Biochemist: What is the starting design, and how does it sit on its target? We have an 87-residue minibinder against a PRC-barrel domain-containing protein from the TACK group, possibly just one domain of it.

Target: MVRYSIEKLAHKTVVTDKGAVIGKVVDLICDELSGKMLSIIVEEIKGSEKSITRLLMKDAEGNLLLPYNTVSSIGDMVVVSEKLLQVYAATKRGG

Starting binder: SESVEEKLDRLGERLAREDPNIRVFLYHFENDEGPDAPVVVIVVVVVKPGVDEDEVFEELEAVLQEELERVIGKPVEQDNIVFLRRN

Here is the predicted structure of the unmutated complex.
């Protein structure tokens, strides 16, 4: 009966592997040009650690775009690697 | 030896060869509910214009669980196979 719903992932809290809360999952996006790149769209919470999030790519609504390969696990929460986030932020527009 | 990600890429390519109306991309993630918990698999299906996406999802649901378990080597349940719909 539940066939296909982004809602299984929507609203999950996104935290880093060091316990910093970044925000909540809004949606997922695929880069149609490359065909393989999937990003997680995250609504950033107020008071998030800006040294982690300041240089991350954002969509037109100001949501953070996290490359899927920064994700360590998906369960009750989405856990992302702080190290990988900072690597992608440092390289800007990865890729 | 071939990584799980490379095996998933090959599975997606095979599915597209069997149905020329689609492209399939597969991503797997660990589940943090325990070592026996099913992995989470995200399925991105790009269909040609005019193709009924619901019919494609239904056909893929019939085959993907077994194929994914074989490729990943861990349990995969239908509830943990997430098909993305284009918004």
């Amino acid at each position: 009966m539940v066939r296909y719903s982004i809602e299984k992932l929507a609203h999950k809290t996104v935290v880093t592997d060091k316990g910093a809360v970044i925000g909540k999952v809004v949606d997922l996006i695929c880069d149609e040009l490359s065909g393989k790149m999937l990003s997680i769209i995250v609504e950033e919470i107020k008071g998030s650690e800006k040294s982690i999030t300041r240089l991350l790519m954002k969509d037109a609504e100001g949501n953070l775009l996290l490359p899927y390969n920064t994700v360590s696990s998906i369960g009750d929460m989405v856990v992302v690697s702080e190290k990988l986030l900072q690597v992608y932020a440092a390289t800007k527009r990865g890729g | 030896s071939e990584s799980v990600e490379e095996k998933l890429d090959r599975l997606g390519e095979r599915l597209a060869r069997e149905d020329p109306n689609i492209r399939v991309f597969l991503y797997h993630f660990e589940n943090d509910e325990g070592p026996d918990a099913p992995v989470v698999v995200i399925v991105v299906v790009v269909v040609k214009p005019g193709v009924d996406e619901d019919e494609v999802f239904e056909e893929l649901e019939a085959v993907l669980q077994e194929e994914l378990e074989r490729v990943i080597g861990k349990p995969v349940e239908q509830d943990n196979i997430v098909f993305l719909r284009r918004n």

Structural biologist: All structures and binding effects here are inferred by computation, not observed. The binder presents its strands to the target, with Tyr27, Phe29, Val40 and Ile42 against a hydrophobic surface that includes target Leu9, Leu28, Tyr68, Val71 and Ile74. Binder Glu30 pairs backbones with target Ile74, and binder Asp9, Glu61 and Arg86 form salt bridges to target Lys36, Arg3 and Glu32, respectively. This is our initial reference, meaning the best design so far.

Biochemist: What happens when the binder carries D32S+V82L+R85K?

Structural biologist: Originally, Asp32 rests on target Gly75, Val82 lies against target Lys8, and Arg85 grazes target Tyr4. Predicted binding is stronger, and this mutant becomes the reference. Ser32 hydrogen-bonds to the target backbone from Ile74 through Met77, Leu82 adds target Ile6, and Lys85 pairs backbones with target Ser5. A small, neutral hydroxyl probably suits the loop around target Asp76, but no swap can take the credit alone.

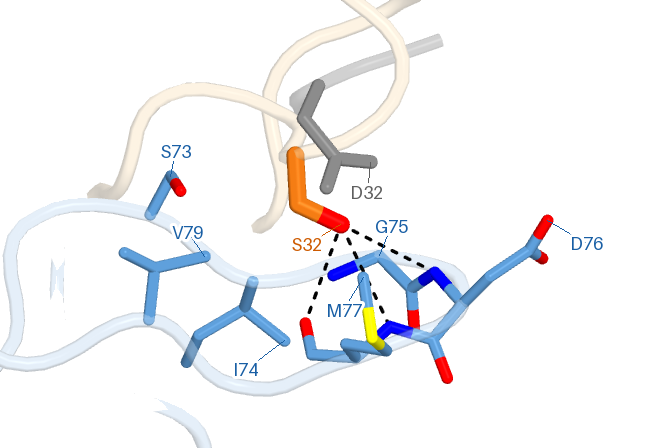
D32S beside target Ile74, Gly75, Asp76 and Met77, with the old side chain gray, the new one orange and target residues blue. In every panel, a dashed line is a polar contact in that particular model; the discussion ignores those that don't recur across predictions.

Biochemist: How does F25Y+E33Q compare with that?

Structural biologist: Phe25 covers target Ser34 and Gly35, while Glu33 sits against the like-charged target Asp76. Predicted binding is about the same, so the reference stays. Tyr25 adds a hydrogen bond to the backbone of target Ser34, and Gln33 keeps its contact without the charge. Water may compete for that bond and already screen the repulsion.

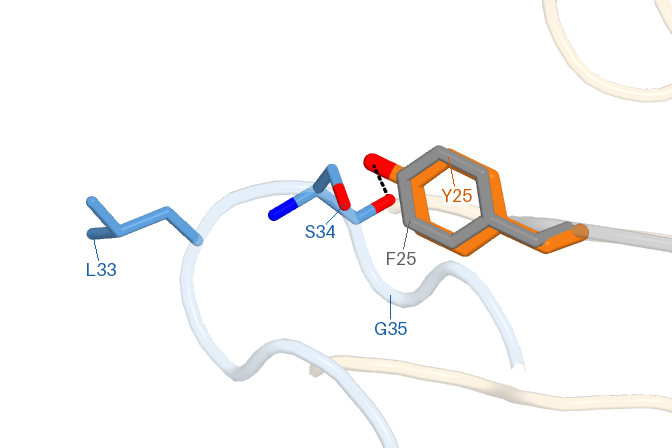
F25Y with target Leu33, Ser34 and Gly35.

Biochemist: And F29Y+S32T?

Structural biologist: Phe29 contacts target Val71 and Ile74, and Ser32 bonds to the target's Gly75 loop. The pair is predicted to leave binding essentially unchanged. Tyr29 also reaches target Met37, while Thr32 keeps the bonds to target Ile74 and Asp76 but loses those to Gly75 and Met77. Both swaps may be conservative enough to pass, or their effects may cancel.

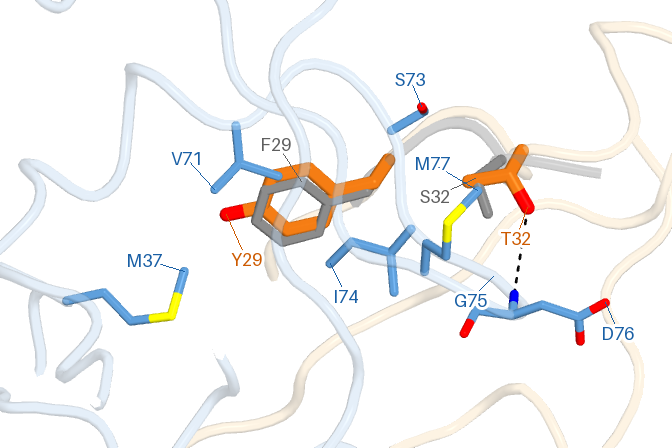
F29Y+S32T with target Met37, Val71, Ile74 and Asp76.

Biochemist: What about Y27V+F29W+V46Y?

Structural biologist: Tyr27 hydrogen-bonds to the backbone of target Gly35 and Met37 and leans on target Tyr68. Phe29 lies on target Val71 and Ile74, and Val46 skims target Tyr4 and Glu32. Predicted binding is far weaker. No reliable pose emerges, so the new contacts are unknown. Losing the tyrosine while enlarging two other side chains could spoil the fit, but the culprit is uncertain.

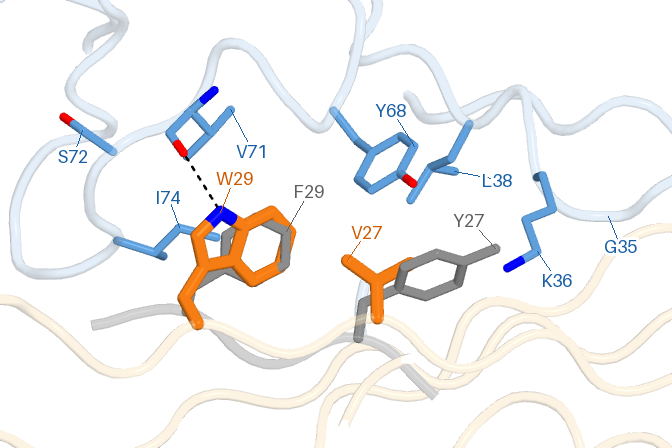
Y27V+F29W with target Gly35, Tyr68, Val71 and Ile74.

Biochemist: What does F29Y+I42A+F83Y do?

Structural biologist: Phe29 has the same partners, Ile42 nestles against target Ile6 and Met37, and Phe83 only brushes target Ser5 and Ile6. These swaps are predicted to destabilize the complex. Tyr29 keeps its contacts and Tyr83 stays marginal, but Ala42 scarcely reaches target Met37, and binder Leu82 loses target Ile6. Lost hydrophobic bulk at binder position 42 is the likeliest cause, though no mutant isolates it.

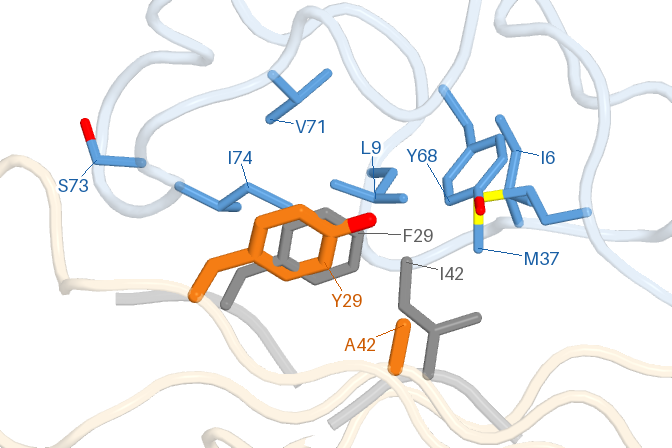
F29Y+I42A with target Ile6, Met37, Val71 and Ile74.

Biochemist: And R86K?

Structural biologist: Arg86 lies along target Val2 and Tyr4 and forms a salt bridge with target Glu32. Predicted binding hardly changes. Lys86 keeps the bridge without the packing, which suggests that this packing is dispensable.

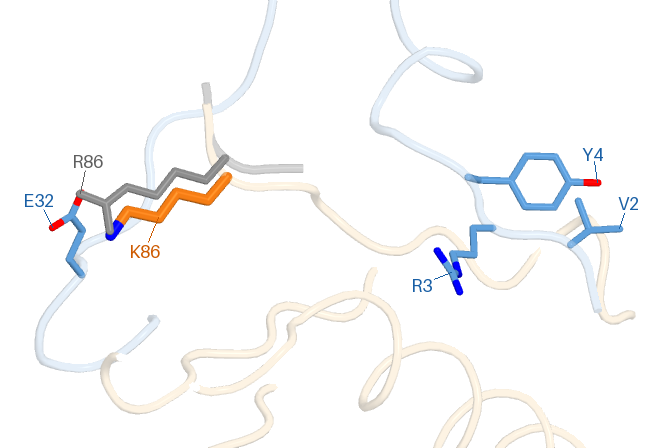
R86K with target Val2, Tyr4 and Glu32.

Biochemist: What comes of E33K?

Structural biologist: Glu33 is the acid beside target Asp76. Reversing its charge leaves predicted binding about level. Lys33 makes only glancing contact with that aspartate, perhaps too little for the opposite charges to matter.

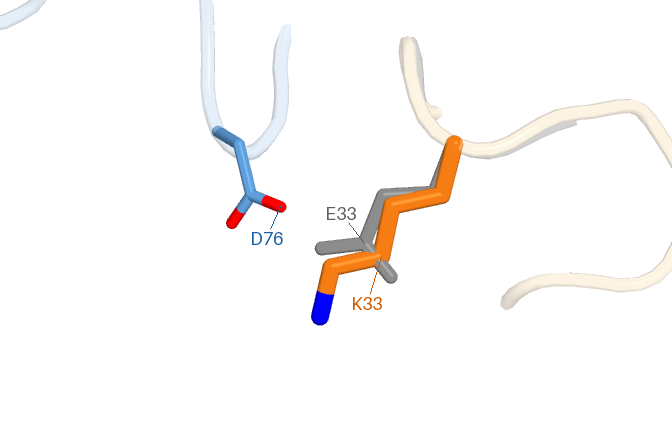
E33K with target Asp76.

Biochemist: How about F25D+L82Y+L84I?

Structural biologist: Phe25 touches target Ser34 and Gly35, Leu82 meets target Ile6 and Lys8, and Leu84 meets target Tyr4 and Ile6. Predicted binding is similar, so the reference holds. The binder shifts, bringing Asp25 against target Lys36, Tyr82 against target Ser5, Lys8, Leu9 and Lys12, and Ile84 against target Ile6 and Leu28. Binder Asp79 loses its salt bridge to target Lys8, so gains and losses may balance.

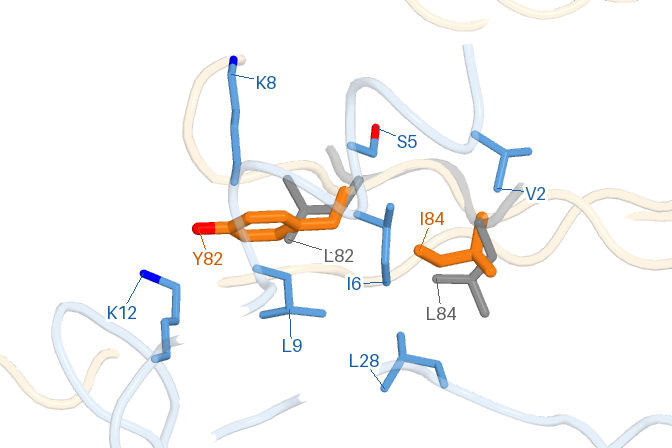
L82Y+L84I with target Ile6, Lys8, Leu9, Lys12 and Leu28.

Biochemist: And V44Y?

Structural biologist: Val44, on the second strand, touches target Tyr4 and Cys30. The swap is predicted to stabilize the complex and joins the reference. Tyr44 keeps both contacts, extends to target Gly35 and hydrogen-bonds to target Tyr4. Binder Arg23 also gains a bond to the backbone of target Glu32. The ring probably fills space that valine cannot reach, while offering a polar tip.

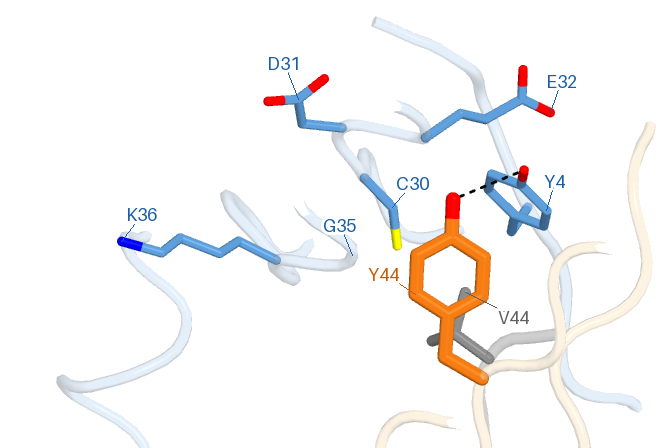
V44Y with target Tyr4, Cys30, Glu32 and Gly35.

Biochemist: What happens with S32D+Y44N?

Structural biologist: Ser32 bonds along the target's Gly75 loop, and Tyr44 spans target Tyr4, Cys30 and Gly35. Predicted binding is weaker. Asn44 bonds to the backbone of target Gly35 but gives up the ring's packing. Asp32 keeps most of the loop bonds, losing the one to target Gly75. The missing ring and an acid near target Asp76 could both contribute.

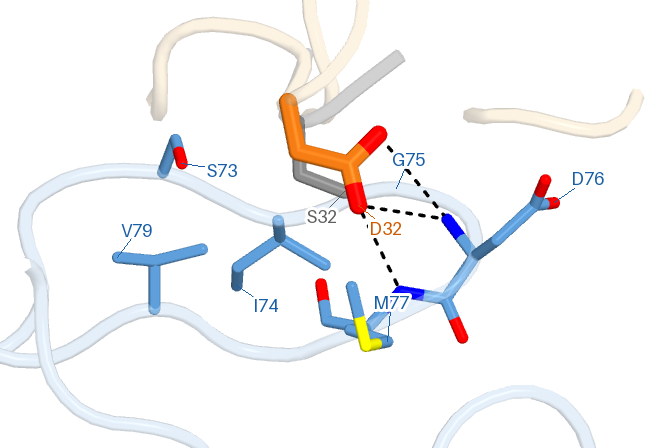
S32D with target Ile74, Gly75, Asp76 and Met77.

Biochemist: And L82I+R86P?

Structural biologist: Leu82 rests on target Ile6 and Lys8, and Arg86 engages target Val2, Tyr4 and Glu32. Together the swaps are predicted to impair binding severely. Neither new residue holds a lasting contact, and binder Asp79 loses its bridge to target Lys8. Proline removes a charge and may bend the tail away, while isoleucine branches closer to the backbone and may fit less well.

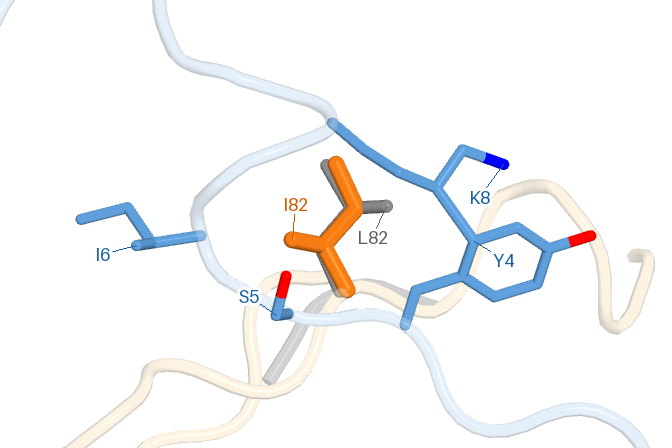
L82I with target Ile6 and Lys8.

Biochemist: What about N31Q?

Structural biologist: Asn31, in a loop, only grazes target Ser73, Ile74 and Gly75. Predicted binding is much weaker. Gln31 grazes the same residues. Elsewhere, binder Tyr27 and Phe29 leave target Met37 and pick up target Leu38 and Tyr68, respectively. Asparagine may help shape the loop, but the local contacts do not explain so large a loss.

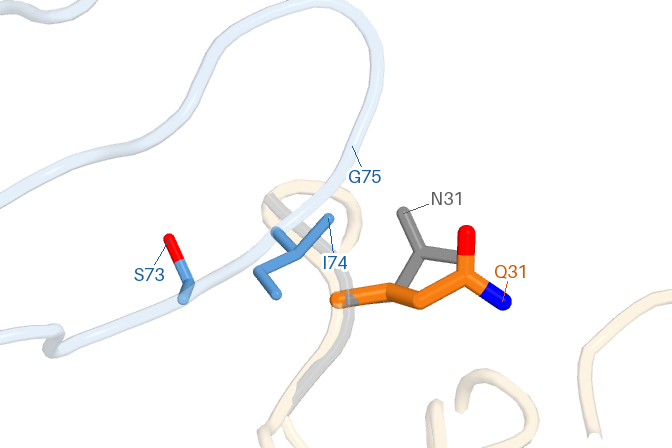
N31Q with target Ser73, Ile74 and Gly75.

Biochemist: How does E33K+E66P fare?

Structural biologist: Glu33 still sits by target Asp76, and Glu66, in the second helix, has no lasting target contact. The pair is predicted to improve binding, giving a new reference. Lys33 merely brushes the aspartate and Pro66 stays off the interface, but binder Tyr44 gains a bond to the backbone of target Glu32, and binder Val46 settles against that residue. Since E33K alone is neutral on the earlier reference, proline may act indirectly, perhaps by altering the helix. Neither residue's own contacts explain the gain.

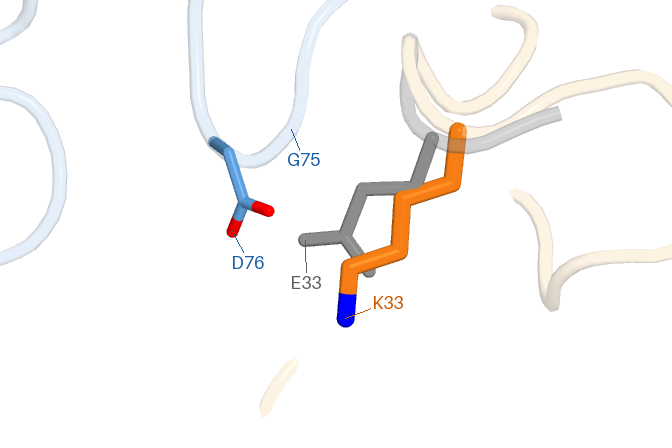
E33K with target Gly75 and Asp76.

Biochemist: And E58R+Q78K?

Structural biologist: Neither Glu58, in the second helix, nor Gln78, in a loop, consistently touches the target. Predicted binding stays much the same. Arg58 remains clear and Lys78 just skims target Lys8, so both are probably too peripheral to matter.

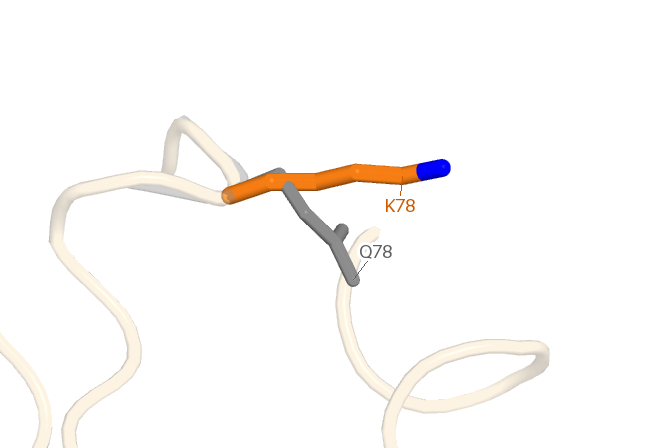
Q78K, with no target residue near enough to draw.

Biochemist: What does K7R+V39P do?

Structural biologist: Lys7, in the first helix, and Val39, in a loop, lack stable target contacts. There is no appreciable change in predicted binding. Their replacements also lack them, and the loop seems to accommodate proline.

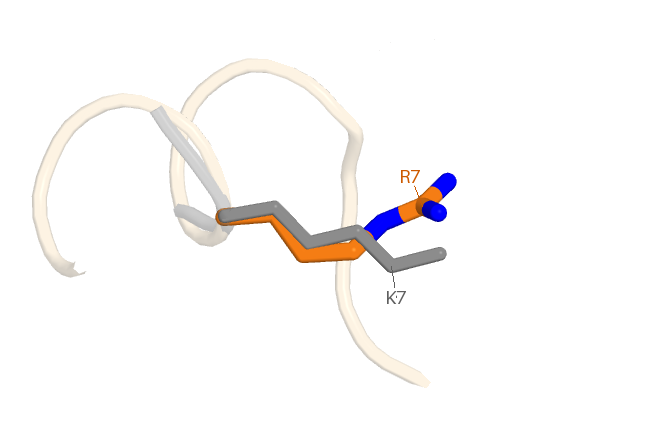
K7R, with no target residue within drawing range.

Biochemist: And V63I?

Structural biologist: Val63, in the second helix, has no regular partner on the target. Predicted binding is about the same, and the reference stands. Ile63 finds no partner either. Binder Tyr27 loses its bond to the backbone of target Met37, apparently at little cost.

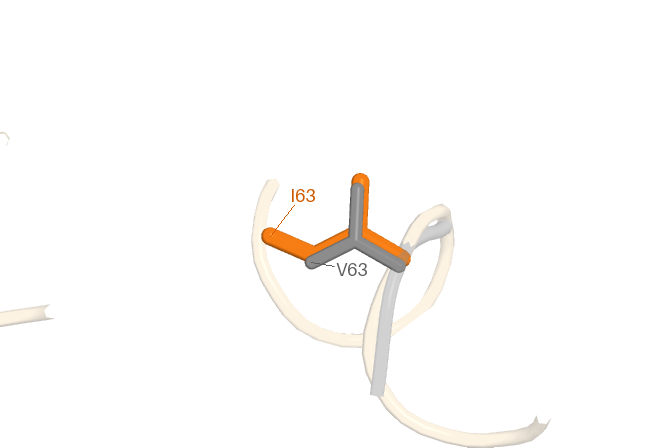
V63I, with no target residue close enough to show.

Biochemist: Which design comes out best overall?

Structural biologist: The one carrying D32S+E33K+V44Y+E66P+V82L+R85K. Its predicted binding is far stronger than that of the start, and its interface is modelled with confidence.

Final binder: SESVEEKLDRLGERLAREDPNIRVFLYHFENSKGPDAPVVVIVYVVVKPGVDEDEVFEELEAVLQPELERVIGKPVEQDNILFLKRN

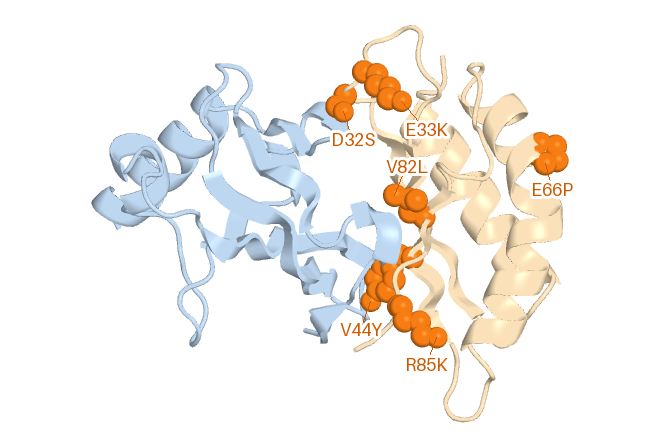
The whole final complex, with the target pale blue, the binder pale orange and side chains that differ from the start as orange spheres.

Biochemist: So what does this target want from a binder?

Structural biologist: The predictions favor a strand surface rich in aromatic and aliphatic side chains. Binder Tyr27, Phe29, Val40 and Ile42 cover target Ile6, Met37, Tyr68, Val71 and Ile74. Tyrosine at binder position 44, against target Tyr4 and Cys30, is the clearest individual gain.

On one flank, they favor a small hydroxyl residue at binder position 32 to meet the target backbone from Ile74 to Met77, with binder Asn31 preserved. On the other, they favor hydrophobic residues at binder positions 82 and 84 near target Ile6, a tail that pairs backbones with target Arg3 and Ser5, and arginine or lysine at binder position 86 for target Glu32.

In the binder, they argue against glutamine at 31, and against the combinations that shrink 42 or 44, put isoleucine at 82 with proline at 86, or remove Tyr27 while enlarging 29 and 46. Changing only the charge at 33 does little, as do most swaps away from the interface. E33K+E66P is the exception, favored as a pair without a clear mechanism.